The binder covered a patch of strands and adjoining loops on a DUF7352 domain-containing protein from Rhodococcus, a surface that mixed acidic side chains with aliphatic and aromatic ones.

Target sequence: MHGPAAPVPAIHTSDYGIGDRAVRTRTIHRVNFEITDTVTVDLPTGARLLHVAPCRQHPDRRIDLWYECRVGVPARPHTLHVEGTGHPIVDDALYVGTVVASNGLVWHVYLDARLAQEVVLP

Starting nanobody (VHH): EVQLVESGGGLVQPGGSLRLSCVGSGRISDYFRTGWYRQAPGQEPEFLARIGRNGVTRYADSVKGRFTISRDLAKSTVYLQMDYLKPEDTAVYYCNALLFTSQRGAWGQGTQVTVSS

Here is the predicted structure of the unmutated complex.
Amino acid sequence: MHGPAAPVPAIHTSDYGIGDRAVRTRTIHRVNFEITDTVTVDLPTGARLLHVAPCRQHPDRRIDLWYECRVGVPARPHTLHVEGTGHPIVDDALYVGTVVASNGLVWHVYLDARLAQEVVLP
Amino acid sequence: EVQLVESGGGLVQPGGSLRLSCVGSGRISDYFRTGWYRQAPGQEPEFLARIGRNGVTRYADSVKGRFTISRDLAKSTVYLQMDYLKPEDTAVYYCNALLFTSQRGAWGQGTQVTVSS
């Protein structure tokens, strides 16, 4: 039995890199959500937010948010705010991206800042 | 086009309550979001509360626990219940809405709330 996470020591701790390689593997994913004022999505800690686009299957009602994350990191809930052009923005919200829906309406996606430290913005 | 009319403002003593109403000209189910803001003279407008199409609410920290936003879909009306009012709550209160189908927004004309002895 190899000891604590650090030392193998893994091969045995950080010194061999095999476990580190699995943790460092990154993949791209998406979450899909309804165009609504406030919505919760699950994102892994450390996820790097990449892009927002209309959902291909429901391009006037739903948004895809693409992100990059490390394999195996559990998801946690995050709050997004969707704003129309010209409307007041929720205080302490951070810009993620803008979507032009298939019906021509434009929606701006913001991340609620109270949890923003857990992800990397585009 | 959306037209919004606020009502329910007035003079109230500290510790008292008021309920504001915001009546919209369309179906409330067409609203993407409805919210309440206030502005005192010489100050920036302040967000208070909002309610989205899915019924999810959000409150400013300054009013959380004292103010409650709600809606009556049949009456196309959004309410702001204000309890434990303080002199610092004195302001003109505005409702605001954004339609889902057009993204057009509107502001009401405002209703005065005055909290004083």
């Amino acid at each position: 039995m190899h000891g604590p996470a650090a030392p193998v020591p893994a091969i045995h701790t950080s010194d061999y890199g095999i476990g580190d390689r699995a943790v460092r593997t990154r993949t791209i994913h998406r979450v899909n959500f309804e165009i609504t004022d406030t919505v919760t999505v699950d994102l892994p800690t450390g996820a790097r937010l990449l892009h927002v686009a209309p959902c291909r299957q429901h391009p006037d009602r739903r948004i895809d948010l693409w992100y990059e994350c490390r394999v195996g990191v559990p998801a946690r809930p995050h709050t997004l705010h969707v704003e129309g052009t010209g409307h007041p923005i929720v205080d302490d919200a951070l810009y993620v991206g803008t979507v032009v829906a298939s019906n021509g309406l434009v929606w701006h996606v913001y991340l609620d800042a109270r949890l923003a430290q857990e992800v990397v913005l585009p | 086009e959306v037209q919004l009319v606020e009502s329910g403002g007035g003079l109230v003593q500290p510790g008292g309550s008021l309920r504001l109403s915001c009546v919209g000209s369309g179906r409330i189910s067409d609203y993407f979001r409805t919210g309440w803001y206030r502005q005192a003279p010489g100050q920036e407008p302040e967000f208070l509360a909002r309610i989205g199409r899915n019924g999810v609410t959000r409150y400013a920290d300054s009013v959380k626990g004292r103010f409650t936003i709600s809606r009556d879909l049949a009456k196309s009306t959004v309410y702001l219940q204000m309890d434990y009012l303080k002199p610092e709550d004195t302001a003109v209160y505005y409702c605001n809405a954004l339609l889902f189908t057009s993204q057009r927004g509107a502001w009401g004309q405002g209703t005065q709330v005055t909290v004083s002895s």

Residues are numbered sequentially along each chain, without an antibody numbering scheme. All structures and changes in binding described here were computed, and none was measured. Each step introduced mutations into the incumbent, the best binder so far, and was judged against it.

The first step, p.Leu98Asn + p.Gln103Val, was predicted to be severely damaging. In CDR3, Leu98 had rested against target His87, while Gln103 had lain along target Leu105 and Trp107 and hydrogen-bonded to the backbone of Val106. Valine's side chain cannot make that bond, and asparagine is more polar than leucine. The variant could not be placed reliably.

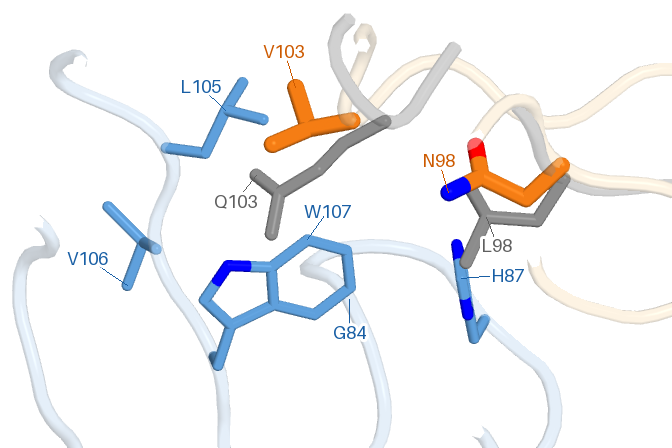
The p.Leu98Asn + p.Gln103Val sites near target His87, Val106 and Trp107, with old side chains gray, new ones orange and target residues blue. Here and below, any dashes link polar atoms that lie close in one sampled model; the text counts only contacts that most of the models share.

For p.Arg33Leu + p.Phe100Gly + p.Ser102Ile, the prediction was heavy damage, with no dependable pose. Binder Arg33 had formed salt bridges with target Asp37 and Glu83, and Phe100 had covered target Ile35 and Trp107. Losing charge pairing and a nonpolar ring together probably outweighed the change at Ser102, which only grazed target Leu105.

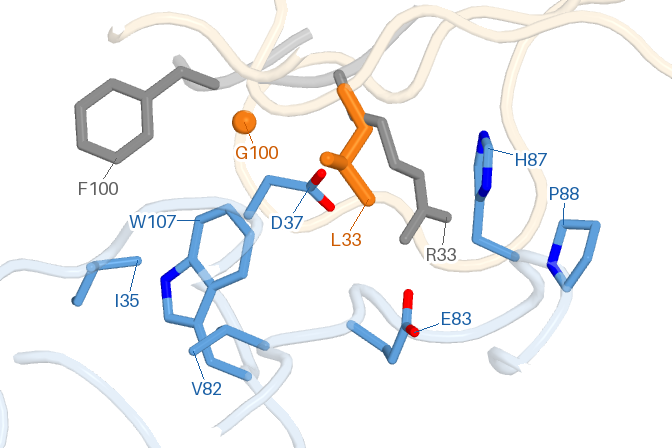
The p.Arg33Leu and p.Phe100Gly sites, overlaid on the earlier pose, near target Asp37, Glu83 and Trp107.

The pair p.Arg33Met + p.Ser102Thr was predicted to be tolerated, changing little, and was not kept. Met33 gave up the salt bridges but still leaned on target Asp37, while binder Arg58 gained a hydrogen bond to target His81. A long, flexible side chain could apparently stand in for arginine here.

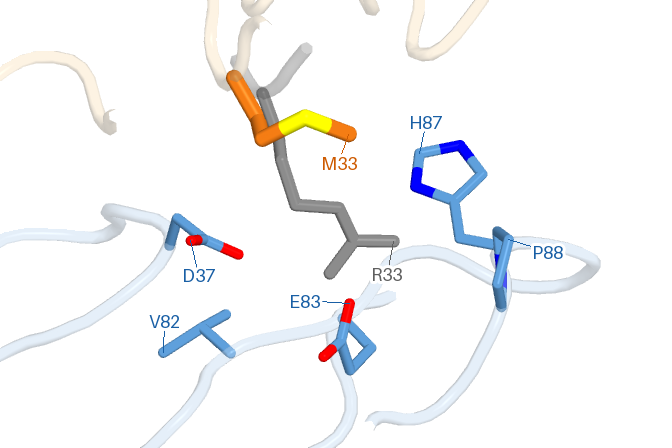
The p.Arg33Met site beside target Asp37 and Glu83.

Next, p.Phe32Leu + p.Gly105Arg was predicted to be damaging. Phe32 in CDR1 had nestled among target Ile35, Thr36, Asp37, Val82 and Trp107, whereas binder Gly105 had no steady partner. Leucine may have underfilled that space, although the uncertain pose left this unresolved.

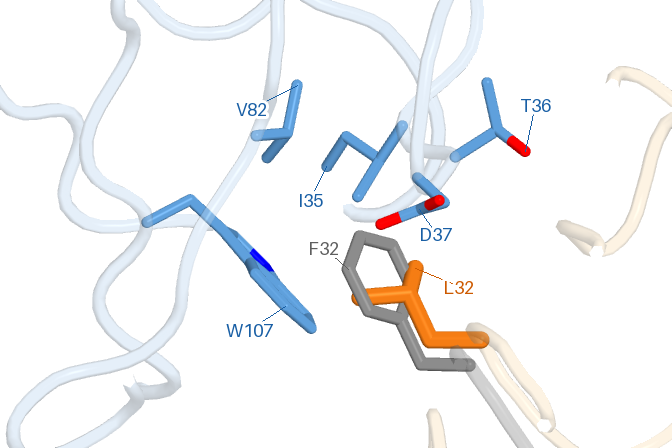
The p.Phe32Leu site among target Ile35, Val82 and Trp107.

In CDR2, p.Arg50Lys + p.Arg58Phe was predicted to be strongly advantageous and became the incumbent. Lys50 kept the salt bridge to target Asp37, lost that to Glu83, and added contact with Val90 and a hydrogen bond to His81. Arg58 had paired with target Asp112 but sat close to the like-charged Arg114. Phe58 instead spread across target Thr38, Thr79, His81, Val90 and Asp112. Broader packing and relief of repulsion may both have helped, but neither mutation was tested alone.

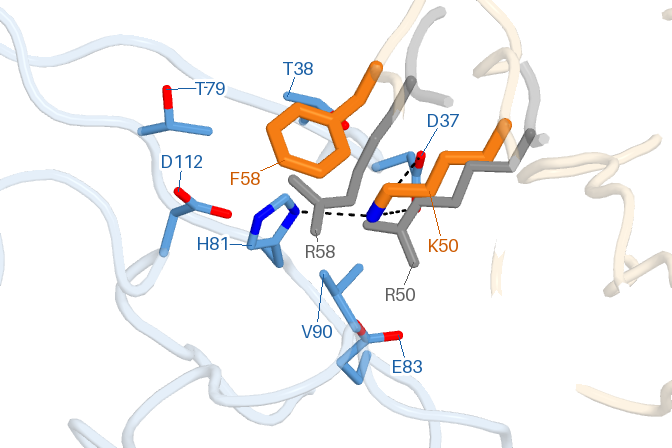
The p.Arg50Lys + p.Arg58Phe sites facing target Asp37, His81, Val90 and Asp112.

Severe damage was predicted for p.Arg33Asn + p.Asn96Trp, which had no trustworthy placement. Arg33 had by now added a hydrogen bond to the backbone of target Pro88, a residue that binder Asn96 also touched. Asparagine may have been too short at 33, or tryptophan too bulky at 96.

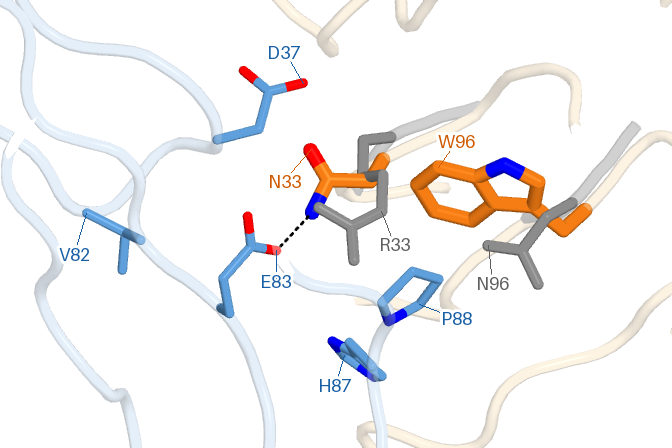
The p.Arg33Asn + p.Asn96Trp sites near target Asp37, Glu83 and Pro88.

The step p.Val56Leu + p.Phe58His was predicted to be very damaging. Leu56 preserved valine's contact with target Thr38. His58 retained target His81 and Val90 and hydrogen-bonded to Arg114, but let go of Thr38, Thr79 and Asp112. The new bond seemed a poor exchange for phenylalanine's wider coverage.

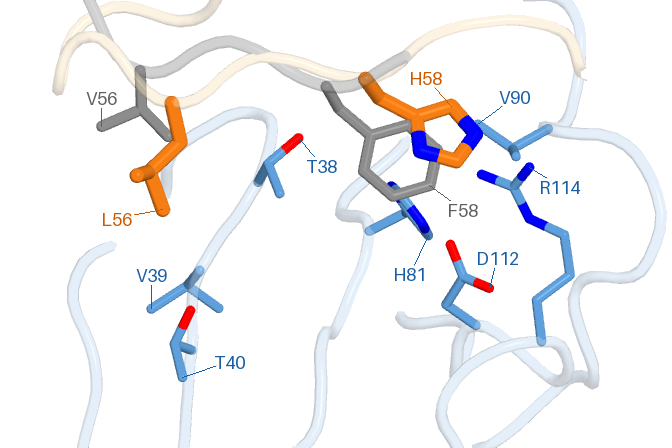
The p.Val56Leu + p.Phe58His sites near target Thr38, His81, Val90 and Arg114.

With p.Lys50Arg + p.Phe58Arg + p.Thr101Arg, the predicted effect was sharply damaging. The first two mutations undid the earlier gain around target His81 and Val90. Because the starting design had a defined pose and this variant did not, their only difference, arginine at binder position 101 near target Leu105, was probably unfavorable too.

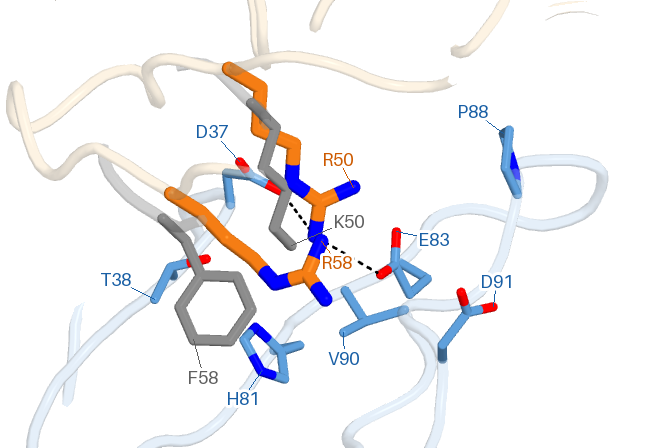
The p.Lys50Arg and p.Phe58Arg sites near target Asp37, His81 and Val90.

The combination p.Gly52Lys + p.Phe58Ser was predicted to be highly damaging and left the binder's position uncertain. Serine could hardly replace the ring lying over target His81 and Val90. Binder Gly52 had skimmed target Asp37, and lysine, despite its complementary charge, may have lacked room.

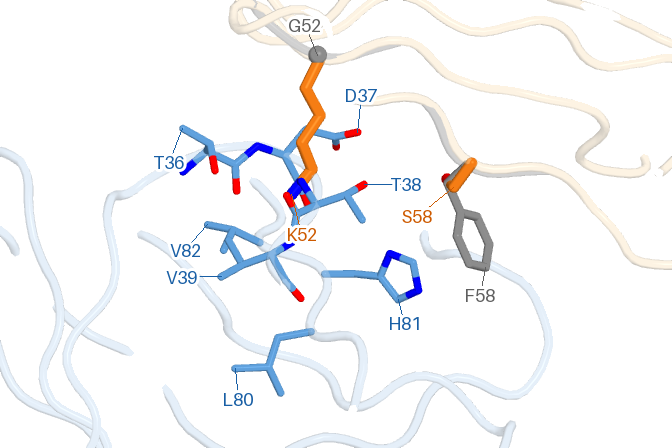
The p.Gly52Lys + p.Phe58Ser sites, overlaid on the earlier pose, near target Asp37, Thr38 and His81.

For p.Lys50Leu + p.Gly105Leu, the prediction was major damage, without a credible pose. Leucine could supply neither Lys50's salt bridge to target Asp37 nor its hydrogen bond to His81. Bulk at binder position 105, where glycine had brushed target His87, may also have interfered.

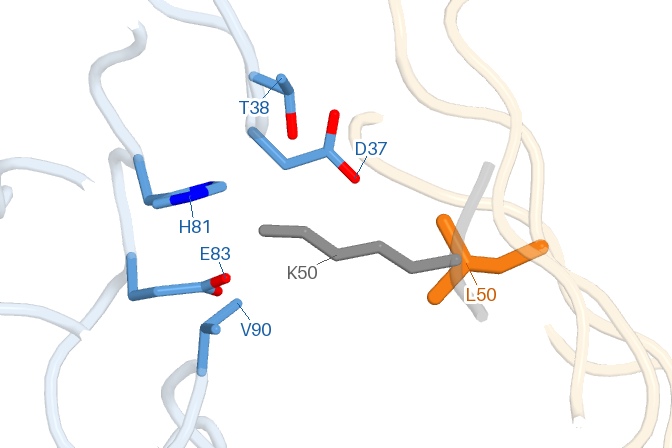
The p.Lys50Leu site beside target Asp37 and His81.

The pair p.Gly52Ser + p.Asn96Leu was predicted to be damaging. Ser52 pressed more closely on target Asp37, and Leu96 still met target Pro88. However, binder Phe58 lost target Thr38, and the binder's own Trp107 lost target Pro88. Even a small addition at 52 might have displaced its neighbors.

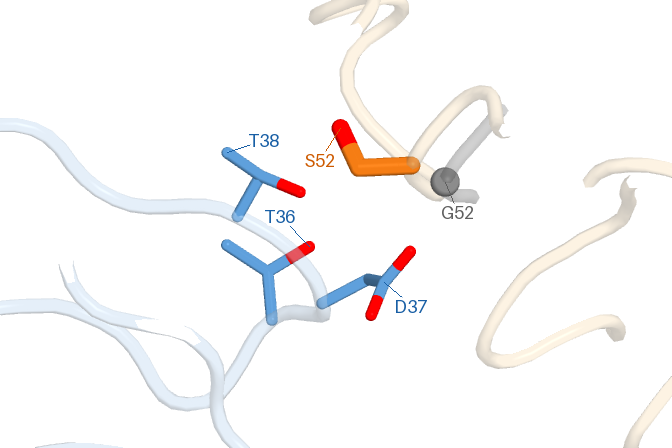
The p.Gly52Ser site near target Thr36, Asp37 and Thr38.

Then p.Arg33Val + p.Gly52Arg + p.Phe58Tyr was predicted to be severely damaging, and no convincing complex emerged. Valine removed the charge facing target Asp37 and Glu83, while arginine put bulk where glycine had been. Beside such changes, tyrosine's suitability at 58 could not be judged.

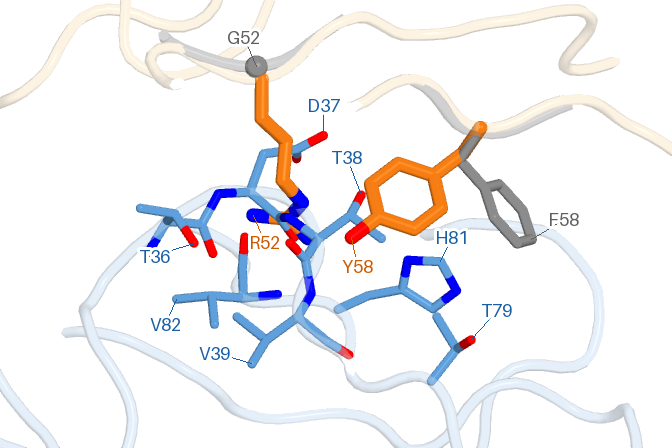
The p.Gly52Arg and p.Phe58Tyr sites, overlaid on the earlier pose, near target Asp37, Thr38 and His81.

A damaging effect was predicted for p.Phe58Ile + p.Leu98Val. Val98 still reached target His87, but Ile58 kept only a glancing contact with target Thr38. Being nonpolar was apparently not enough at 58, where the flat ring had also spanned target Thr79, His81, Val90 and Asp112.

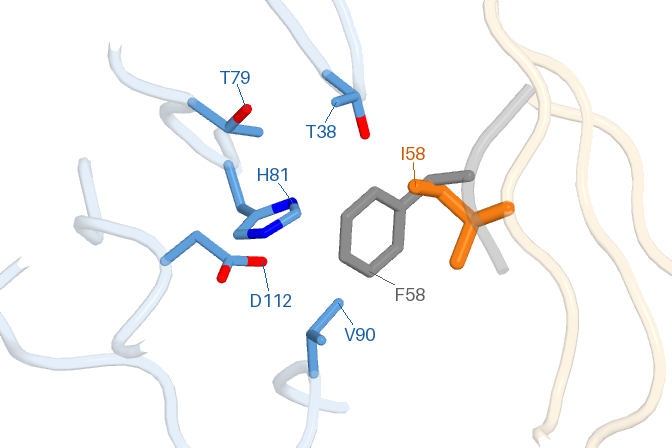
The p.Phe58Ile site facing target Thr38, His81 and Val90.

The step p.Phe32Arg + p.Phe58Val was predicted to be extremely damaging. It removed both broadly contacting rings, and the model found no settled arrangement. Arginine's charge probably suited the space by target Val82 and Trp107 poorly, while valine offered even less surface than isoleucine.

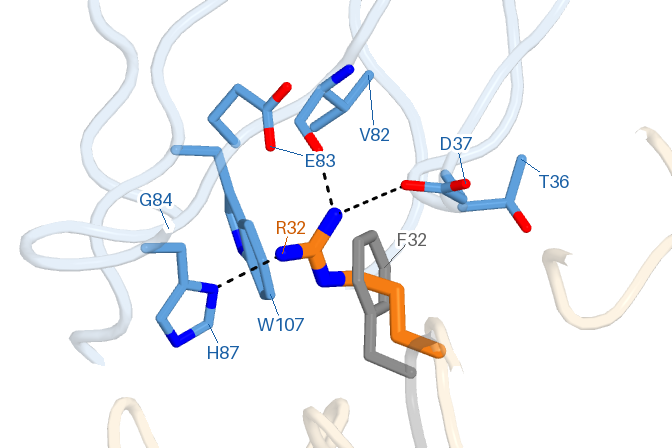
The p.Phe32Arg site near target Asp37, Val82 and Trp107.

With p.Arg33Tyr + p.Asn54Tyr + p.Val56His, heavy damage was predicted. Rings replaced the binder's arginine facing target Asp37 and Glu83 and its compact residues against target Thr36 and Thr38. Crowding was plausible, but no reliable pose showed where.

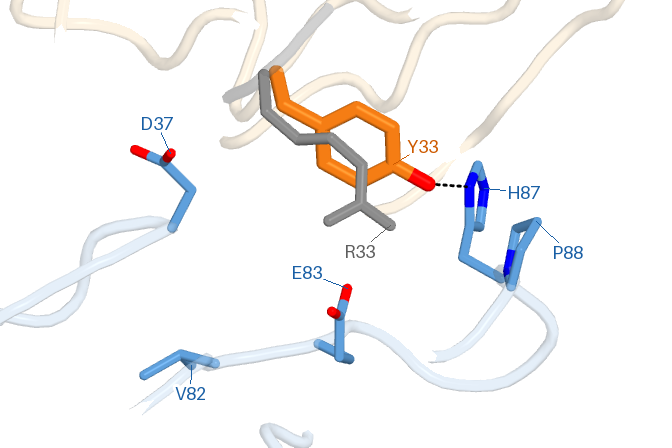
The p.Arg33Tyr site near target Asp37, Glu83 and Pro88.

The trio p.Gly52Tyr + p.Leu98Asn + p.Gly105Lys was predicted to be greatly damaging, leaving the docking ambiguous. Large side chains replaced glycines next to target Asp37 and His87, and asparagine replaced the leucine against His87. Any of these could have been responsible.

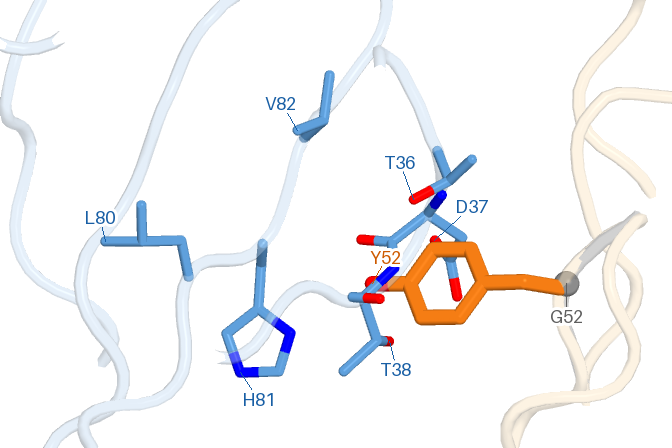
The p.Gly52Tyr site, overlaid on the earlier pose, near target Thr36, Asp37 and Thr38.

In CDR3, p.Thr101Ser + p.Ser102Asp was predicted to be advantageous, giving a new incumbent. Ser101 only grazed target Leu105, as threonine had, and Asp102 now did so too, while binder Phe47 lost contact with target Val90. These contacts did not explain the gain.

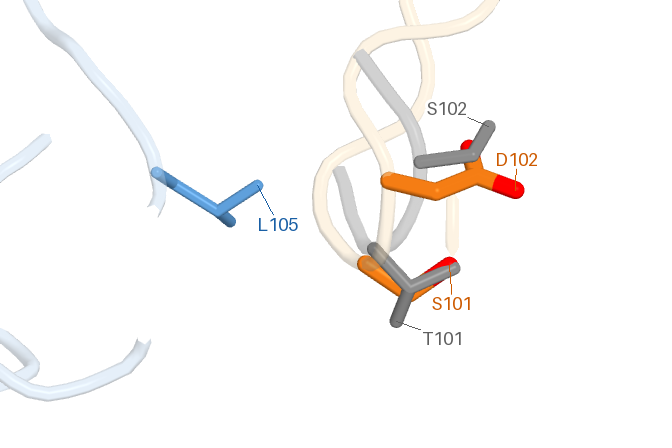
The p.Thr101Ser + p.Ser102Asp sites beside target Leu105.

For p.Phe32Arg + p.Val56Gly + p.Phe100Asp, the predicted result was severely damaging, with no well-defined pose. Charges replaced both binder rings lying against target Trp107, and glycine removed the side chain touching target Thr38. The loss of nonpolar packing was a likely cause.

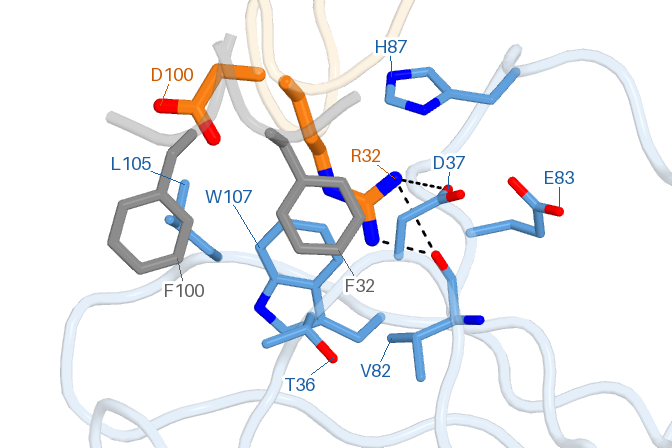
The p.Phe32Arg and p.Phe100Asp sites near target Val82, Leu105 and Trp107.

The step p.Phe32Tyr + p.Leu98Phe + p.Phe100Leu was predicted to be advantageous and was kept. Tyr32 retained most of phenylalanine's contacts, reached target His87, and hydrogen-bonded to the backbone of target Thr36, Asp37 and Val82. Phe98 extended from target His87 to Pro88, while Leu100 maintained contact with target Trp107. A ring carrying a hydroxyl seemed well suited to a site lined with backbone groups, though the credit belonged to the trio.

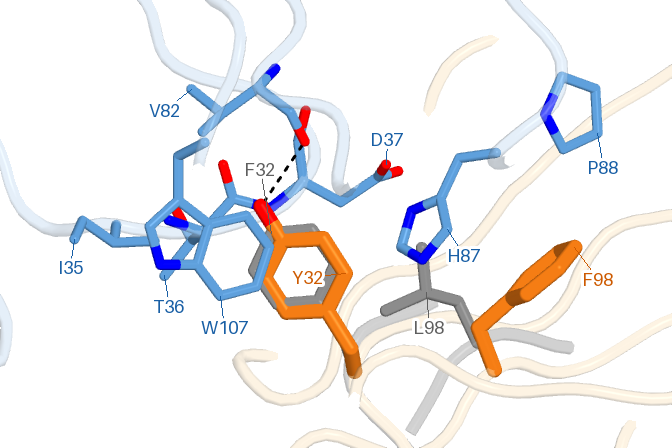
The p.Phe32Tyr and p.Leu98Phe sites near target Thr36, Val82, His87 and Pro88.

That variant was the best overall, with a confidently modelled interface and predicted binding far better than at the start. It carried p.Phe32Tyr + p.Arg50Lys + p.Arg58Phe + p.Leu98Phe + p.Phe100Leu + p.Thr101Ser + p.Ser102Asp.

Final sequence: EVQLVESGGGLVQPGGSLRLSCVGSGRISDYYRTGWYRQAPGQEPEFLAKIGRNGVTFYADSVKGRFTISRDLAKSTVYLQMDYLKPEDTAVYYCNAFLLSDQRGAWGQGTQVTVSS

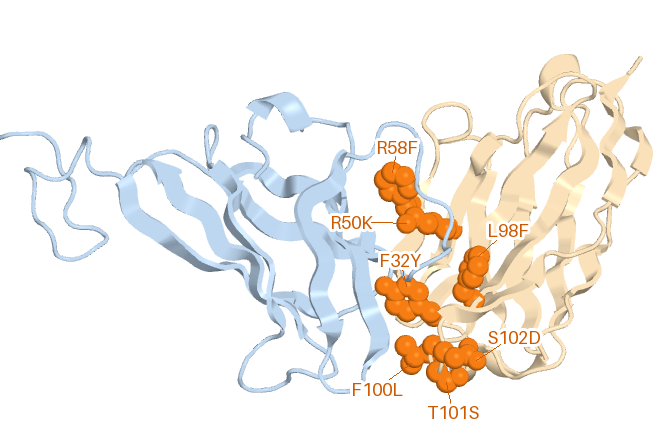
The whole final complex, with the target pale blue, the binder pale orange and side chains that differ from the start as orange spheres.

The predictions favored aromatic rings at two binder positions: tyrosine at 32, between target Ile35 and Trp107 and within reach of backbone groups, and phenylalanine at 58, across target Thr38, Thr79, His81 and Val90. Facing target Asp37 and Glu83, they favored lysine at 50 and arginine at 33, both bridging to these acids in the final model, although methionine at 33 was tolerated in the starting background. In CDR3, the preferred design placed phenylalanine at 98 against target His87 and Pro88, leucine at 100 against target Trp107, and glutamine at 103 bonding to the backbone of target Val106, with serine and aspartate at 101 and 102.

The changes to avoid, as inferred from mutations made in combination, were smaller or charged residues at 32 and 58, short or bulky ones at 33, loss of charge at 50, loss of nonpolar character at 98 or 100, arginine at 101, and replacement of the binder's glycines at 52 and 105.